Mutational analysis of a minibinder against an actinomycete HSP90-like ATPase domain

An exposed β-sheet poses a mixed chemical problem: a binder must cover nonpolar side chains while accommodating the charges and backbone polar groups around them. Here the sheet belongs to a histidine kinase/HSP90-like ATPase domain-containing protein from Actinomycetes, and the partner is a 90-residue helical minibinder. All structures and binding effects described here are predictions, not measurements.

Target sequence: MELVRAVPDTAKVRRWAESLLSDLVEDDLVDVLLVVTELAANVFDHALFPARLKLRMSAEPCVVSIVAEDASPDLPQLKPSSTESVRSRGLVLVDQLSEQWGTVRRAVGKSVWAVMRCTATP

Starting binder sequence: MKRKRKEYSKKELLQFLKETFKIFIEIPEDEETQIKWGKLEKEFEKKIEKKNIEELYKLWRKFLELAAAIDDNGKYDPEKIVEKILKLIN

Modelled complex:
């Protein structure tokens, strides 16, 4: 899914992700949607465009991978909690909810990725 | 390590490795490179399926170290990352 700066619509991103992940158990779906929306919000707030959000799910075992790509070379960081900004809280949630996350620098820009364990409904 | 590092089954570790490797081989935008690296994905999957769970934990940790996007002074080159990962499984 491509992200556009002029229309920072995290609700649209959430609906898109929800449509792809309808097989997840509700508690896992909520966690994945939290991570997806926090990564998208970070892109809308601070990234350089073009930007893209990628999502993939395996079923057995249930694993979700999420990749946010943008043109900014700056790596996201967990900020010390001085004011608890929404972006800061979002990266803390990514760190808490994903099995692992990280960044990969690109020739132009970066990718922020997360891998999450889940449970699928039969 | 942290509490996030729980006990994983071999199947879970294999899937984590497959998904993370796929993230890295999809970084190039070039269609020709994407096709070439898609073939490497199948090779990678076959090789990791032969490893025991201890080897998979070591590989997963090395993968995460390479994915941390820490470099000394140079440009980050996704081809070099993929090559390093493939060497680790040989």
């Amino acid at each position: 899914m491509e992200l556009v700066r002029a229309v920072p619509d995290t609700a649209k991103v959430r609906r898109w992700a929800e449509s792809l992940l309808s097989d997840l158990v509700e508690d896992d779906l909520v966690d994945v949607l939290l991570v997806v929306t926090e990564l998208a919000a970070n892109v809308f707030d601070h990234a350089l465009f073009p930007a893209r959000l990628k999502l993939r799910m395996s079923a057995e075992p249930c694993v979700v991978s999420i990749v946010a790509e943008d043109a900014s070379p700056d790596l996201p960081q967990l900020k010390p909690s001085s004011t608890e900004s929404v972006r800061s809280r979002g990266l803390v949630l990514v760190d808490q909810l994903s099995e692992q996350w990280g960044t990969v620098r690109r020739a132009v820009g970066k990718s922020v990725w997360a891998v999450m364990r889940c449970t699928a409904t039969p | 390590m942290k509490r996030k590092r729980k006990e994983y089954s071999k199947k879970e570790l294999l899937q984590f490795l497959k998904e993370t490797f796929k993230i890295f081989i999809e970084i190039p935008e070039d269609e020709e490179t994407q096709i070439k690296w898609g073939k490497l994905e199948k090779e990678f999957e076959k090789k990791i399926e032969k490893k025991n769970i201890e080897e998979l934990y070591k590989l997963w940790r090395k993968f995460l170290e390479l994915a941390a996007a820490i470099d000394d002074n140079g440009k980050y080159d996704p081809e070099k990352i993929v090559e390093k990962i493939l060497k680790l499984i040989n």

Initially, binder helix 1 lies across target Val63, Val67, Val104, Trp113 and Val115, with its acidic residues reaching neighboring arginines, while helix 3 meets target Gln100. Each variant is made from, and compared with, the running best, which begins as the starting design.

On the matter of E29S, predicted binding is essentially unaffected. Glu29, in a binder loop, forms salt bridges with target Arg52 and Arg106 but also lies near the like-charged target Glu69. Serine only grazes target Ala107. The lost attraction and the relieved repulsion may roughly cancel, and the mutation is not kept.

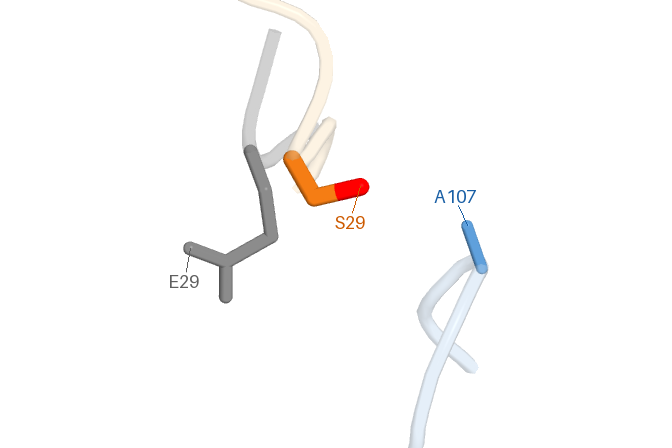
E29S near target Ala107, with the old side chain gray, the new one orange and target residues blue, as in the other close-ups. Dashes in these pictures mark polar contacts in a single prediction; the text follows the consensus of the predictions, so the two can differ.

The I23A substitution sharply reduces predicted affinity for the target. Ile23, in binder helix 1, packs against target Val67 and Trp113. The alanine variant has no reliable pose, so its contacts cannot be read, but a methyl group probably leaves this nonpolar patch poorly covered. Isoleucine stays.

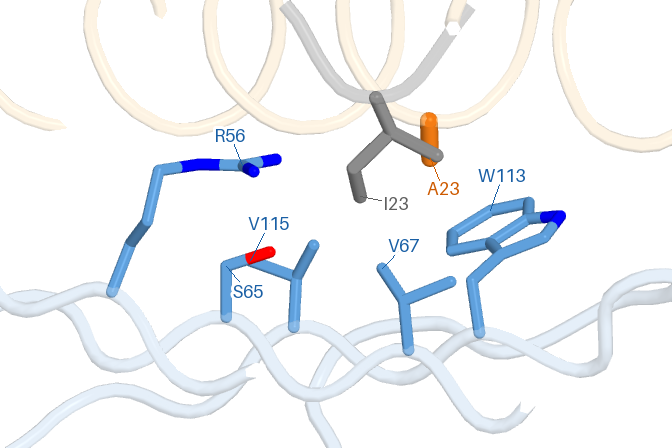
I23A with target Val67, Trp113 and Val115.

The binder bearing I23F is predicted to stick to the target less well than the running best. Its placement is also uncertain. Phenylalanine supplies ample hydrophobic surface, so the setback suggests that shape matters too: a flat, bulky ring may fit between target Val67 and Trp113 less well than branched isoleucine, which is retained.

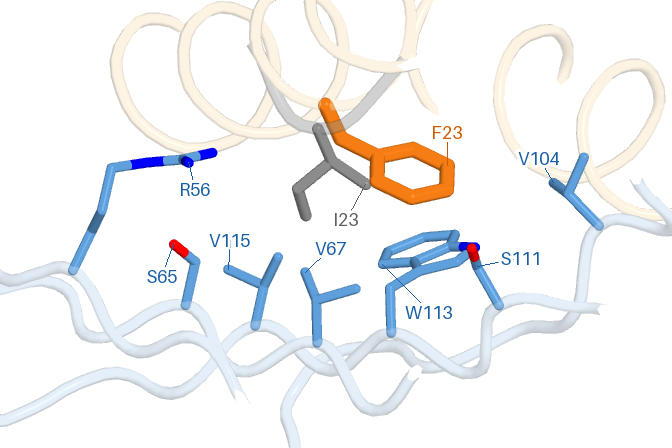
I23F with target Val67, Val104, Trp113 and Val115.

On the matter of F16K+A69L+Y76K, predicted binding suffers severely, and no dependable complex emerges. Phe16 of binder helix 1 normally rests on target Val63, Glu99, Val115 and Arg117. In the binder's loop, Tyr76 lies against target Val104 and Arg105, while Ala69 makes no lasting contact. Placing lysine's charge among valines and beside an arginine is a plausible cause, but the mutations cannot be separated, and all are discarded.

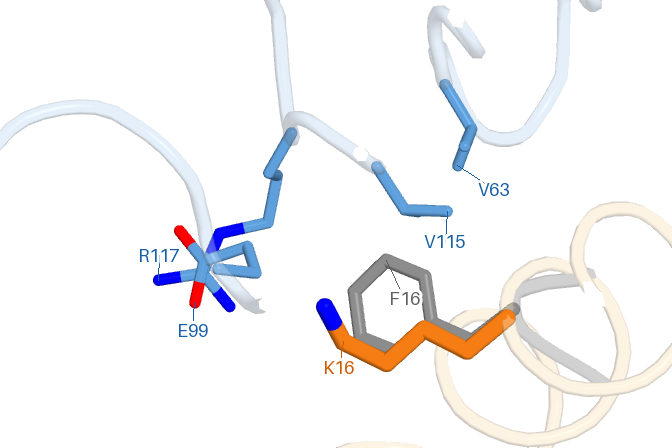
F16K with target Val63, Glu99, Val115 and Arg117.

The A69P+N73G+K75N substitutions enhance predicted affinity, and this variant becomes the running best. None of these binder loop positions previously holds a steady contact, and afterward only Pro69 brushes the target, at Leu75 and Thr103. Elsewhere, binder Trp60 gains packing on target Glu99 and hydrogen-bonds through its backbone to target Gln100, while binder Ile81 settles on target Val104. Binder Glu19 loses its hydrogen bond to target Ser65, and binder Tyr76 its packing on target Arg105. Rigid proline and flexible glycine may reshape the loop and reseat its neighbors, although no single mutation can be credited.

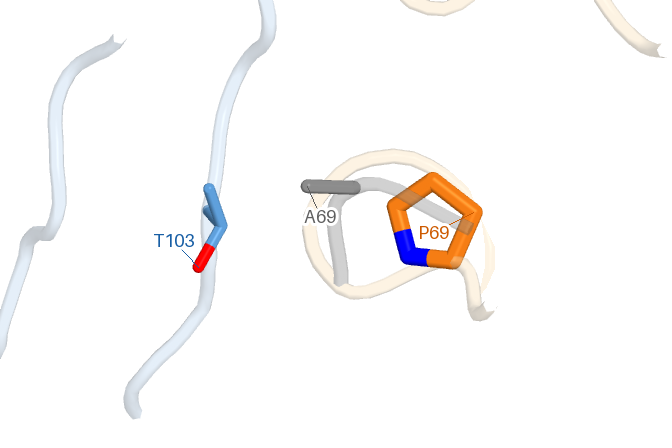
A69P near target Thr103.

The binder bearing I23S is expected to stick far less well than the running best and cannot be placed with confidence. Serine is both small and polar, a poor substitute for isoleucine against target Val67 and Trp113. Together with the alanine and phenylalanine results, this points to a need for a well-fitted aliphatic group, and Ile23 remains.

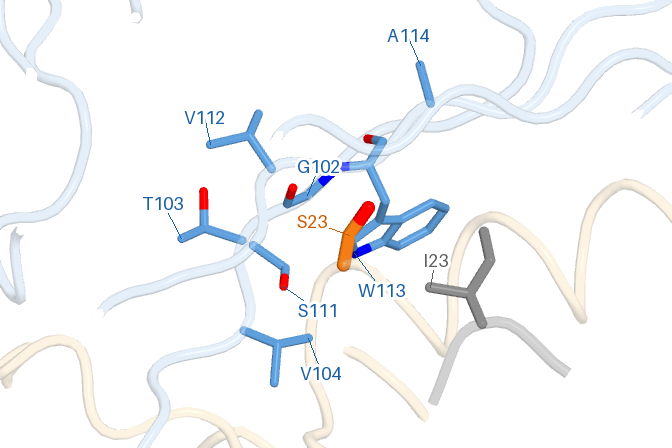
I23S with target Val104, Ser111 and Trp113.

On the matter of L64R, predicted binding improves, and the mutation is carried forward. Leu64 of binder helix 3 packs on target Gln100. Arginine preserves that packing and adds a hydrogen bond from its backbone to the same residue, while binder Ala68 gains a backbone-to-backbone bond with target Thr103. No new salt bridge appears. A long side chain with a polar tip may suit this partly polar surface and allow the following loop to approach the sheet.

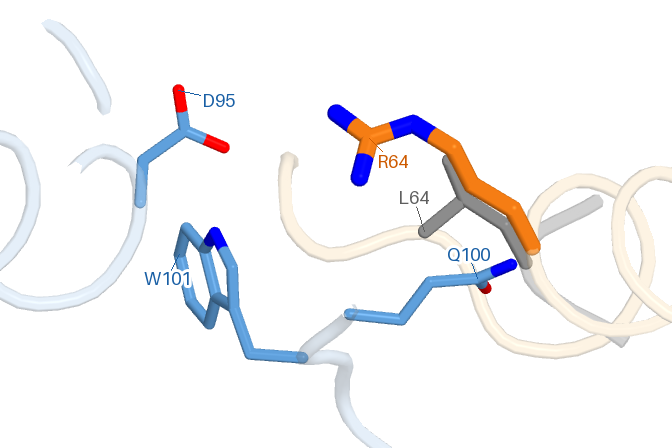
L64R with target Asp95, Gln100 and Trp101.

The F16K+K22Y+D71S substitutions greatly reduce predicted affinity, leave the pose unresolved and are dropped. Besides replacing the binder's Phe16 ring, they remove Lys22 of helix 1, which lies against the like-charged target Arg56, and loop residue Asp71, which packs on target Leu75. Both variants containing F16K fare very poorly, which casts suspicion on that mutation without isolating it.

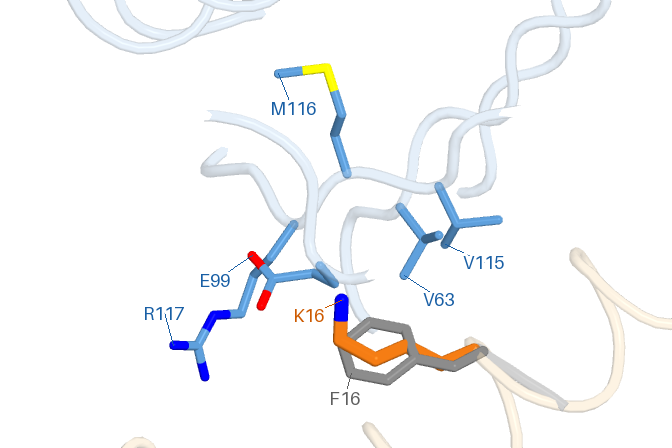
F16K with target Val63, Glu99, Val115 and Arg117.

The binder bearing A67L is predicted to stick about as well as the running best and is not adopted. Either side chain at this binder loop position packs on target Trp113. With leucine, binder Lys4 gains a salt bridge to target Asp28 and binder Tyr76 reaches target Thr103. However, binder Glu29 loses target Arg52, and the backbones of binder Trp60 and Arg64 no longer bond to target Gln100. The extra bulk appears merely to redistribute contacts.

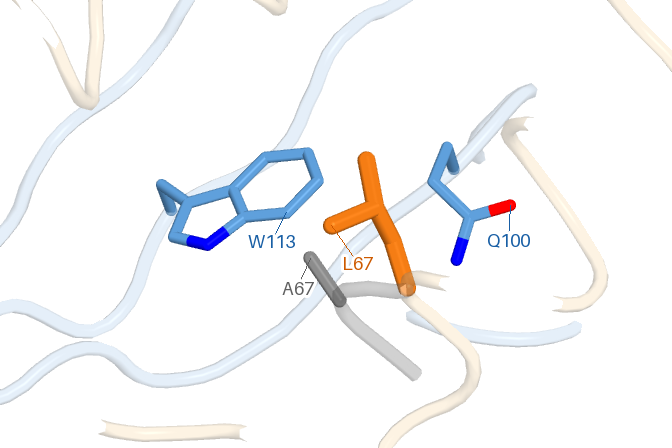
A67L with target Gln100 and Trp113.

On the matter of E12M+E19Y+E29D, computed binding suffers, and the set is rejected. In binder helix 1, Met12 keeps the packing on target Pro61 and Arg117 but cannot form a salt bridge with the latter. Tyr19 trades a salt bridge with target Arg56 for packing on target Arg56, Met57, Ser58, Val63 and Ser65, plus hydrogen bonds to the Met57 and Ser58 backbone. The shorter Asp29 retains target Arg106 but not Arg52, and the bond from binder Ala68 to target Thr103 disappears. The added contacts seemingly do not repay the combined loss of charge pairing.

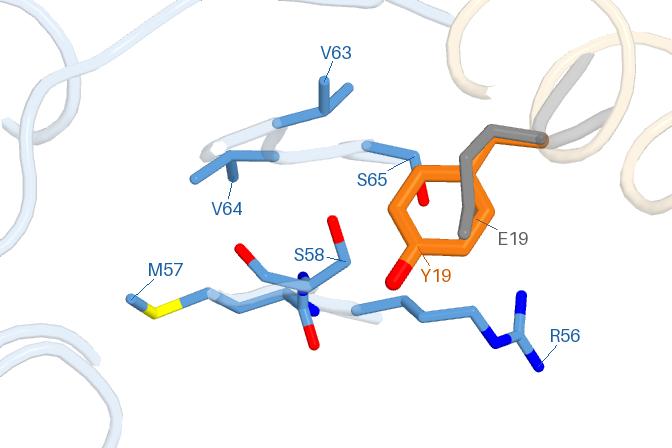
E19Y with target Arg56, Met57, Ser58, Val63 and Ser65.

The I81L substitution is neutral with respect to predicted affinity and is not kept. Both isomers pack on target Val104 from binder helix 4, while the backbone bond to target Thr103 shifts from binder Ala68 to Ala67. This contact seems tolerant of a change in branching.

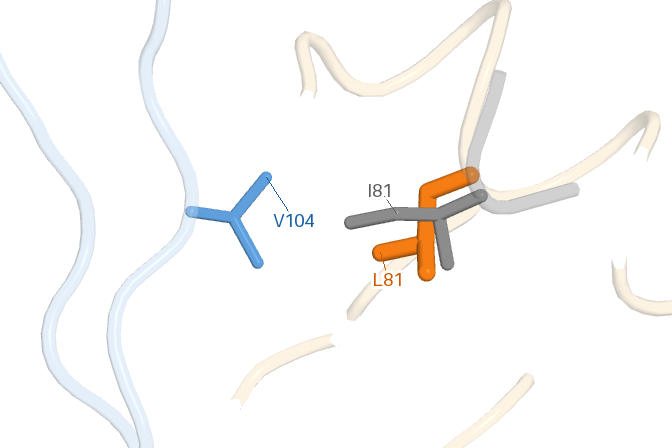
I81L beside target Val104.

The binder bearing Y76T is expected to stick about as well as the running best, so tyrosine stays. Threonine preserves this loop position's packing on target Val104 and its backbone-to-backbone bond with target Arg105, and also meets target Thr103. Binder Glu29 loses its salt bridge to target Arg52, and binder Ala68 its bond to Thr103. The aromatic ring appears dispensable.

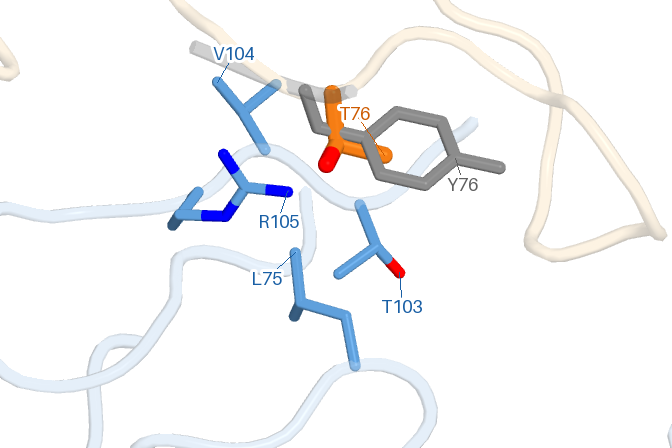
Y76T with target Leu75, Thr103, Val104 and Arg105.

On the matter of D77T, predicted binding improves, giving a new running best. Asp77 in the binder loop has no steady partner, whereas threonine packs on target Arg105. Nearby, binder Ala67 pairs its backbone with that of target Thr103. Binder Asn75 bonds through its side chain to the Thr103 backbone and through its own backbone to Arg105. Although aspartate might seem the natural partner for arginine, the neutral, β-branched threonine probably helps the loop lie along the target strand.

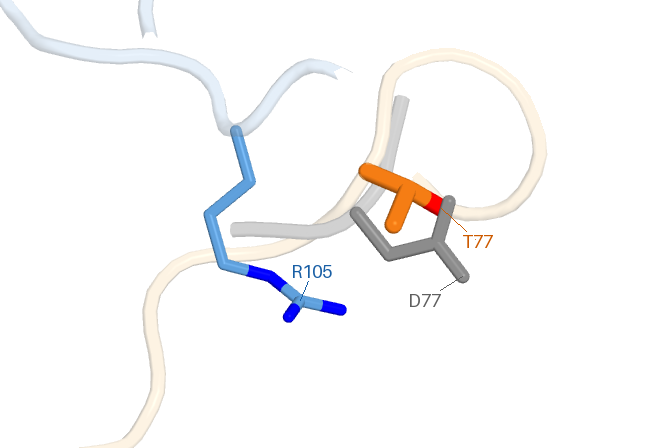
D77T beside target Arg105.

The P78A substitution markedly reduces predicted affinity and is discarded. Pro78, at the start of binder helix 4, packs on target Val104, and the alanine variant yields no trustworthy pose. Proline may contribute both nonpolar surface and backbone restraint, though that reading is tentative without a reliable structure.

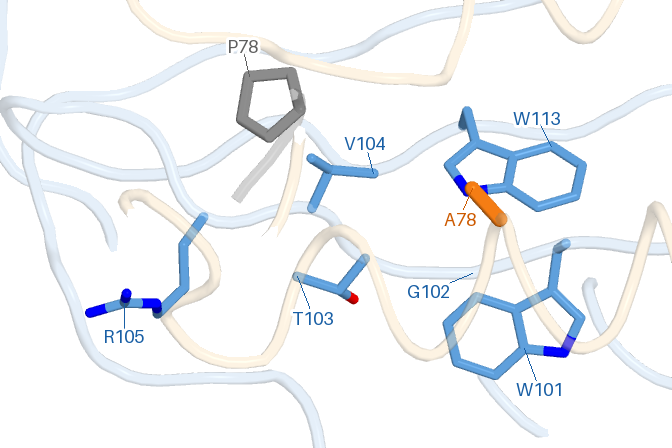
P78A with target Thr103, Val104, Arg105 and Trp113.

The binder bearing Y76L is predicted to stick much as the running best does and is not taken further. Leucine, like tyrosine, makes the backbone-to-backbone bond with target Arg105, although binder Asn75 loses its own bond to that residue. As with threonine, the result suggests that position 76 acts mainly through its backbone.

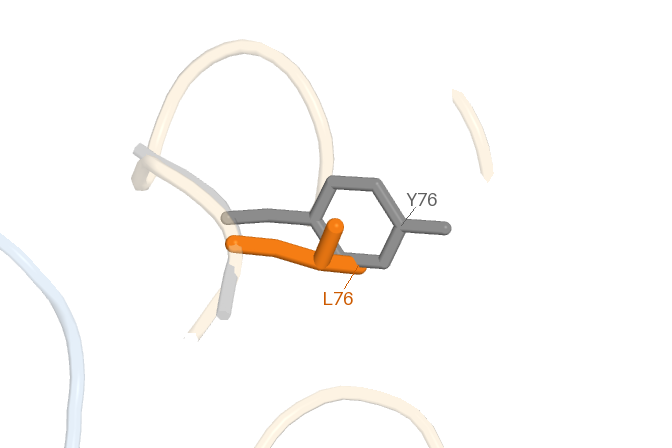
Y76L, with no target residue close enough to be drawn.

On the matter of E19W, modelled binding suffers, and glutamate is retained. Tryptophan spreads from binder helix 1 over target Arg56, Met57, Ser58 and Val63 but forfeits the salt bridge to Arg56. Binder Ile27 also loses its packing on target Ser111 and binder Ala68 its bond to target Thr103, while binder Glu29 moves away from the like-charged target Glu69. Consistent with the tyrosine-containing variant, charge pairing appears more useful here than aromatic bulk.

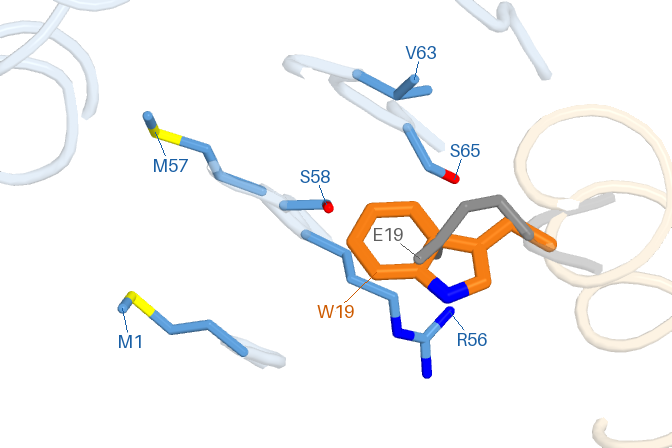
E19W with target Arg56, Met57, Ser58 and Val63.

The E26D+I53L+P78A substitutions are roughly neutral with respect to predicted affinity and are not adopted. In binder helix 1, shortening Glu26 breaks its salt bridge to target Arg56 and leaves only a glancing contact with target Lys54. Position 53 in helix 3 has no stable target contact either way, and Ala78 only skims target Val104 and Arg105. Binder Glu19 and Ile23 gain packing on target Val63 and Ser65, respectively, while binder Phe16 loses target Val115. These contacts do not explain why P78A is tolerated here but costly alone, so the need for proline remains uncertain.

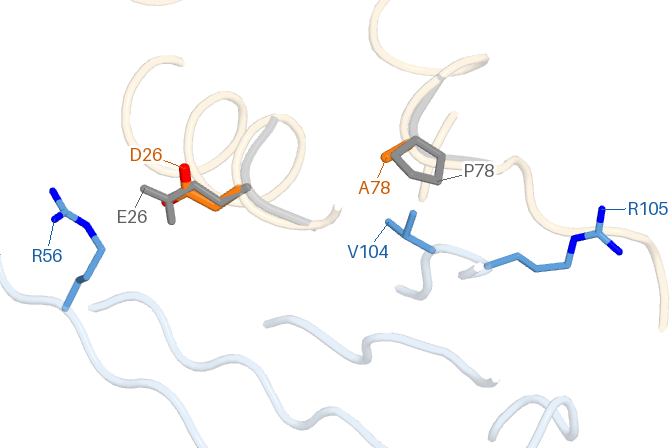
P78A and E26D with target Arg56, Val104 and Arg105.

The best design overall carries L64R+A69P+N73G+K75N+D77T. It is predicted to bind far better than the starting design, with a confidently modelled interface.

Final binder sequence: MKRKRKEYSKKELLQFLKETFKIFIEIPEDEETQIKWGKLEKEFEKKIEKKNIEELYKLWRKFRELAAPIDDGGNYTPEKIVEKILKLIN

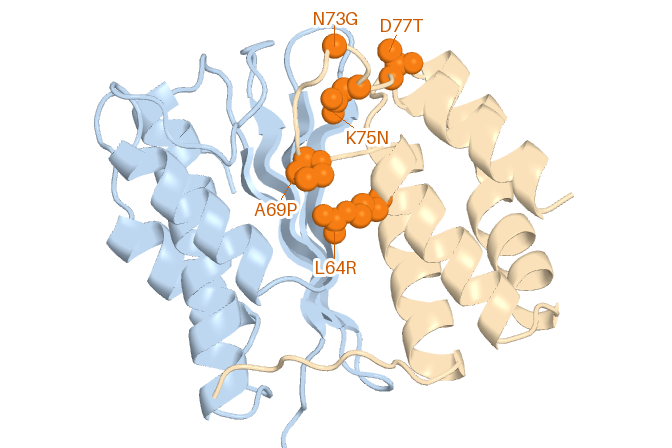
The final complex, with the target pale blue, the binder pale orange and side chains that differ from the start shown as orange spheres.

For this target, the predictions favor a fitted hydrophobic center flanked by acidic residues. The clearest preference is for isoleucine at binder position 23, against target Val67 and Trp113, where small, polar and aromatic replacements all fare worse. Phenylalanine at 16, over target Val63 and Val115, is best preserved, although lysine there is tested only in combinations. Glutamate at 19 is favored over an aromatic residue opposite target Arg56. Binder Glu12 and Glu26 also pair with target arginines, but their individual value is unresolved.

The predicted gains come from the binder segment that meets target Gln100 through Arg105. Arginine at 64, threonine at 77 and the combination of Pro69, Gly73 and Asn75 are favored, apparently because they promote backbone hydrogen bonding along that strand. Proline at 78 is the safer choice against target Val104, while binder positions 29, 67, 76 and 81 tolerate the individual changes tried. The models argue against disturbing the nonpolar center of helix 1 or trading its salt bridges for bulkier packing.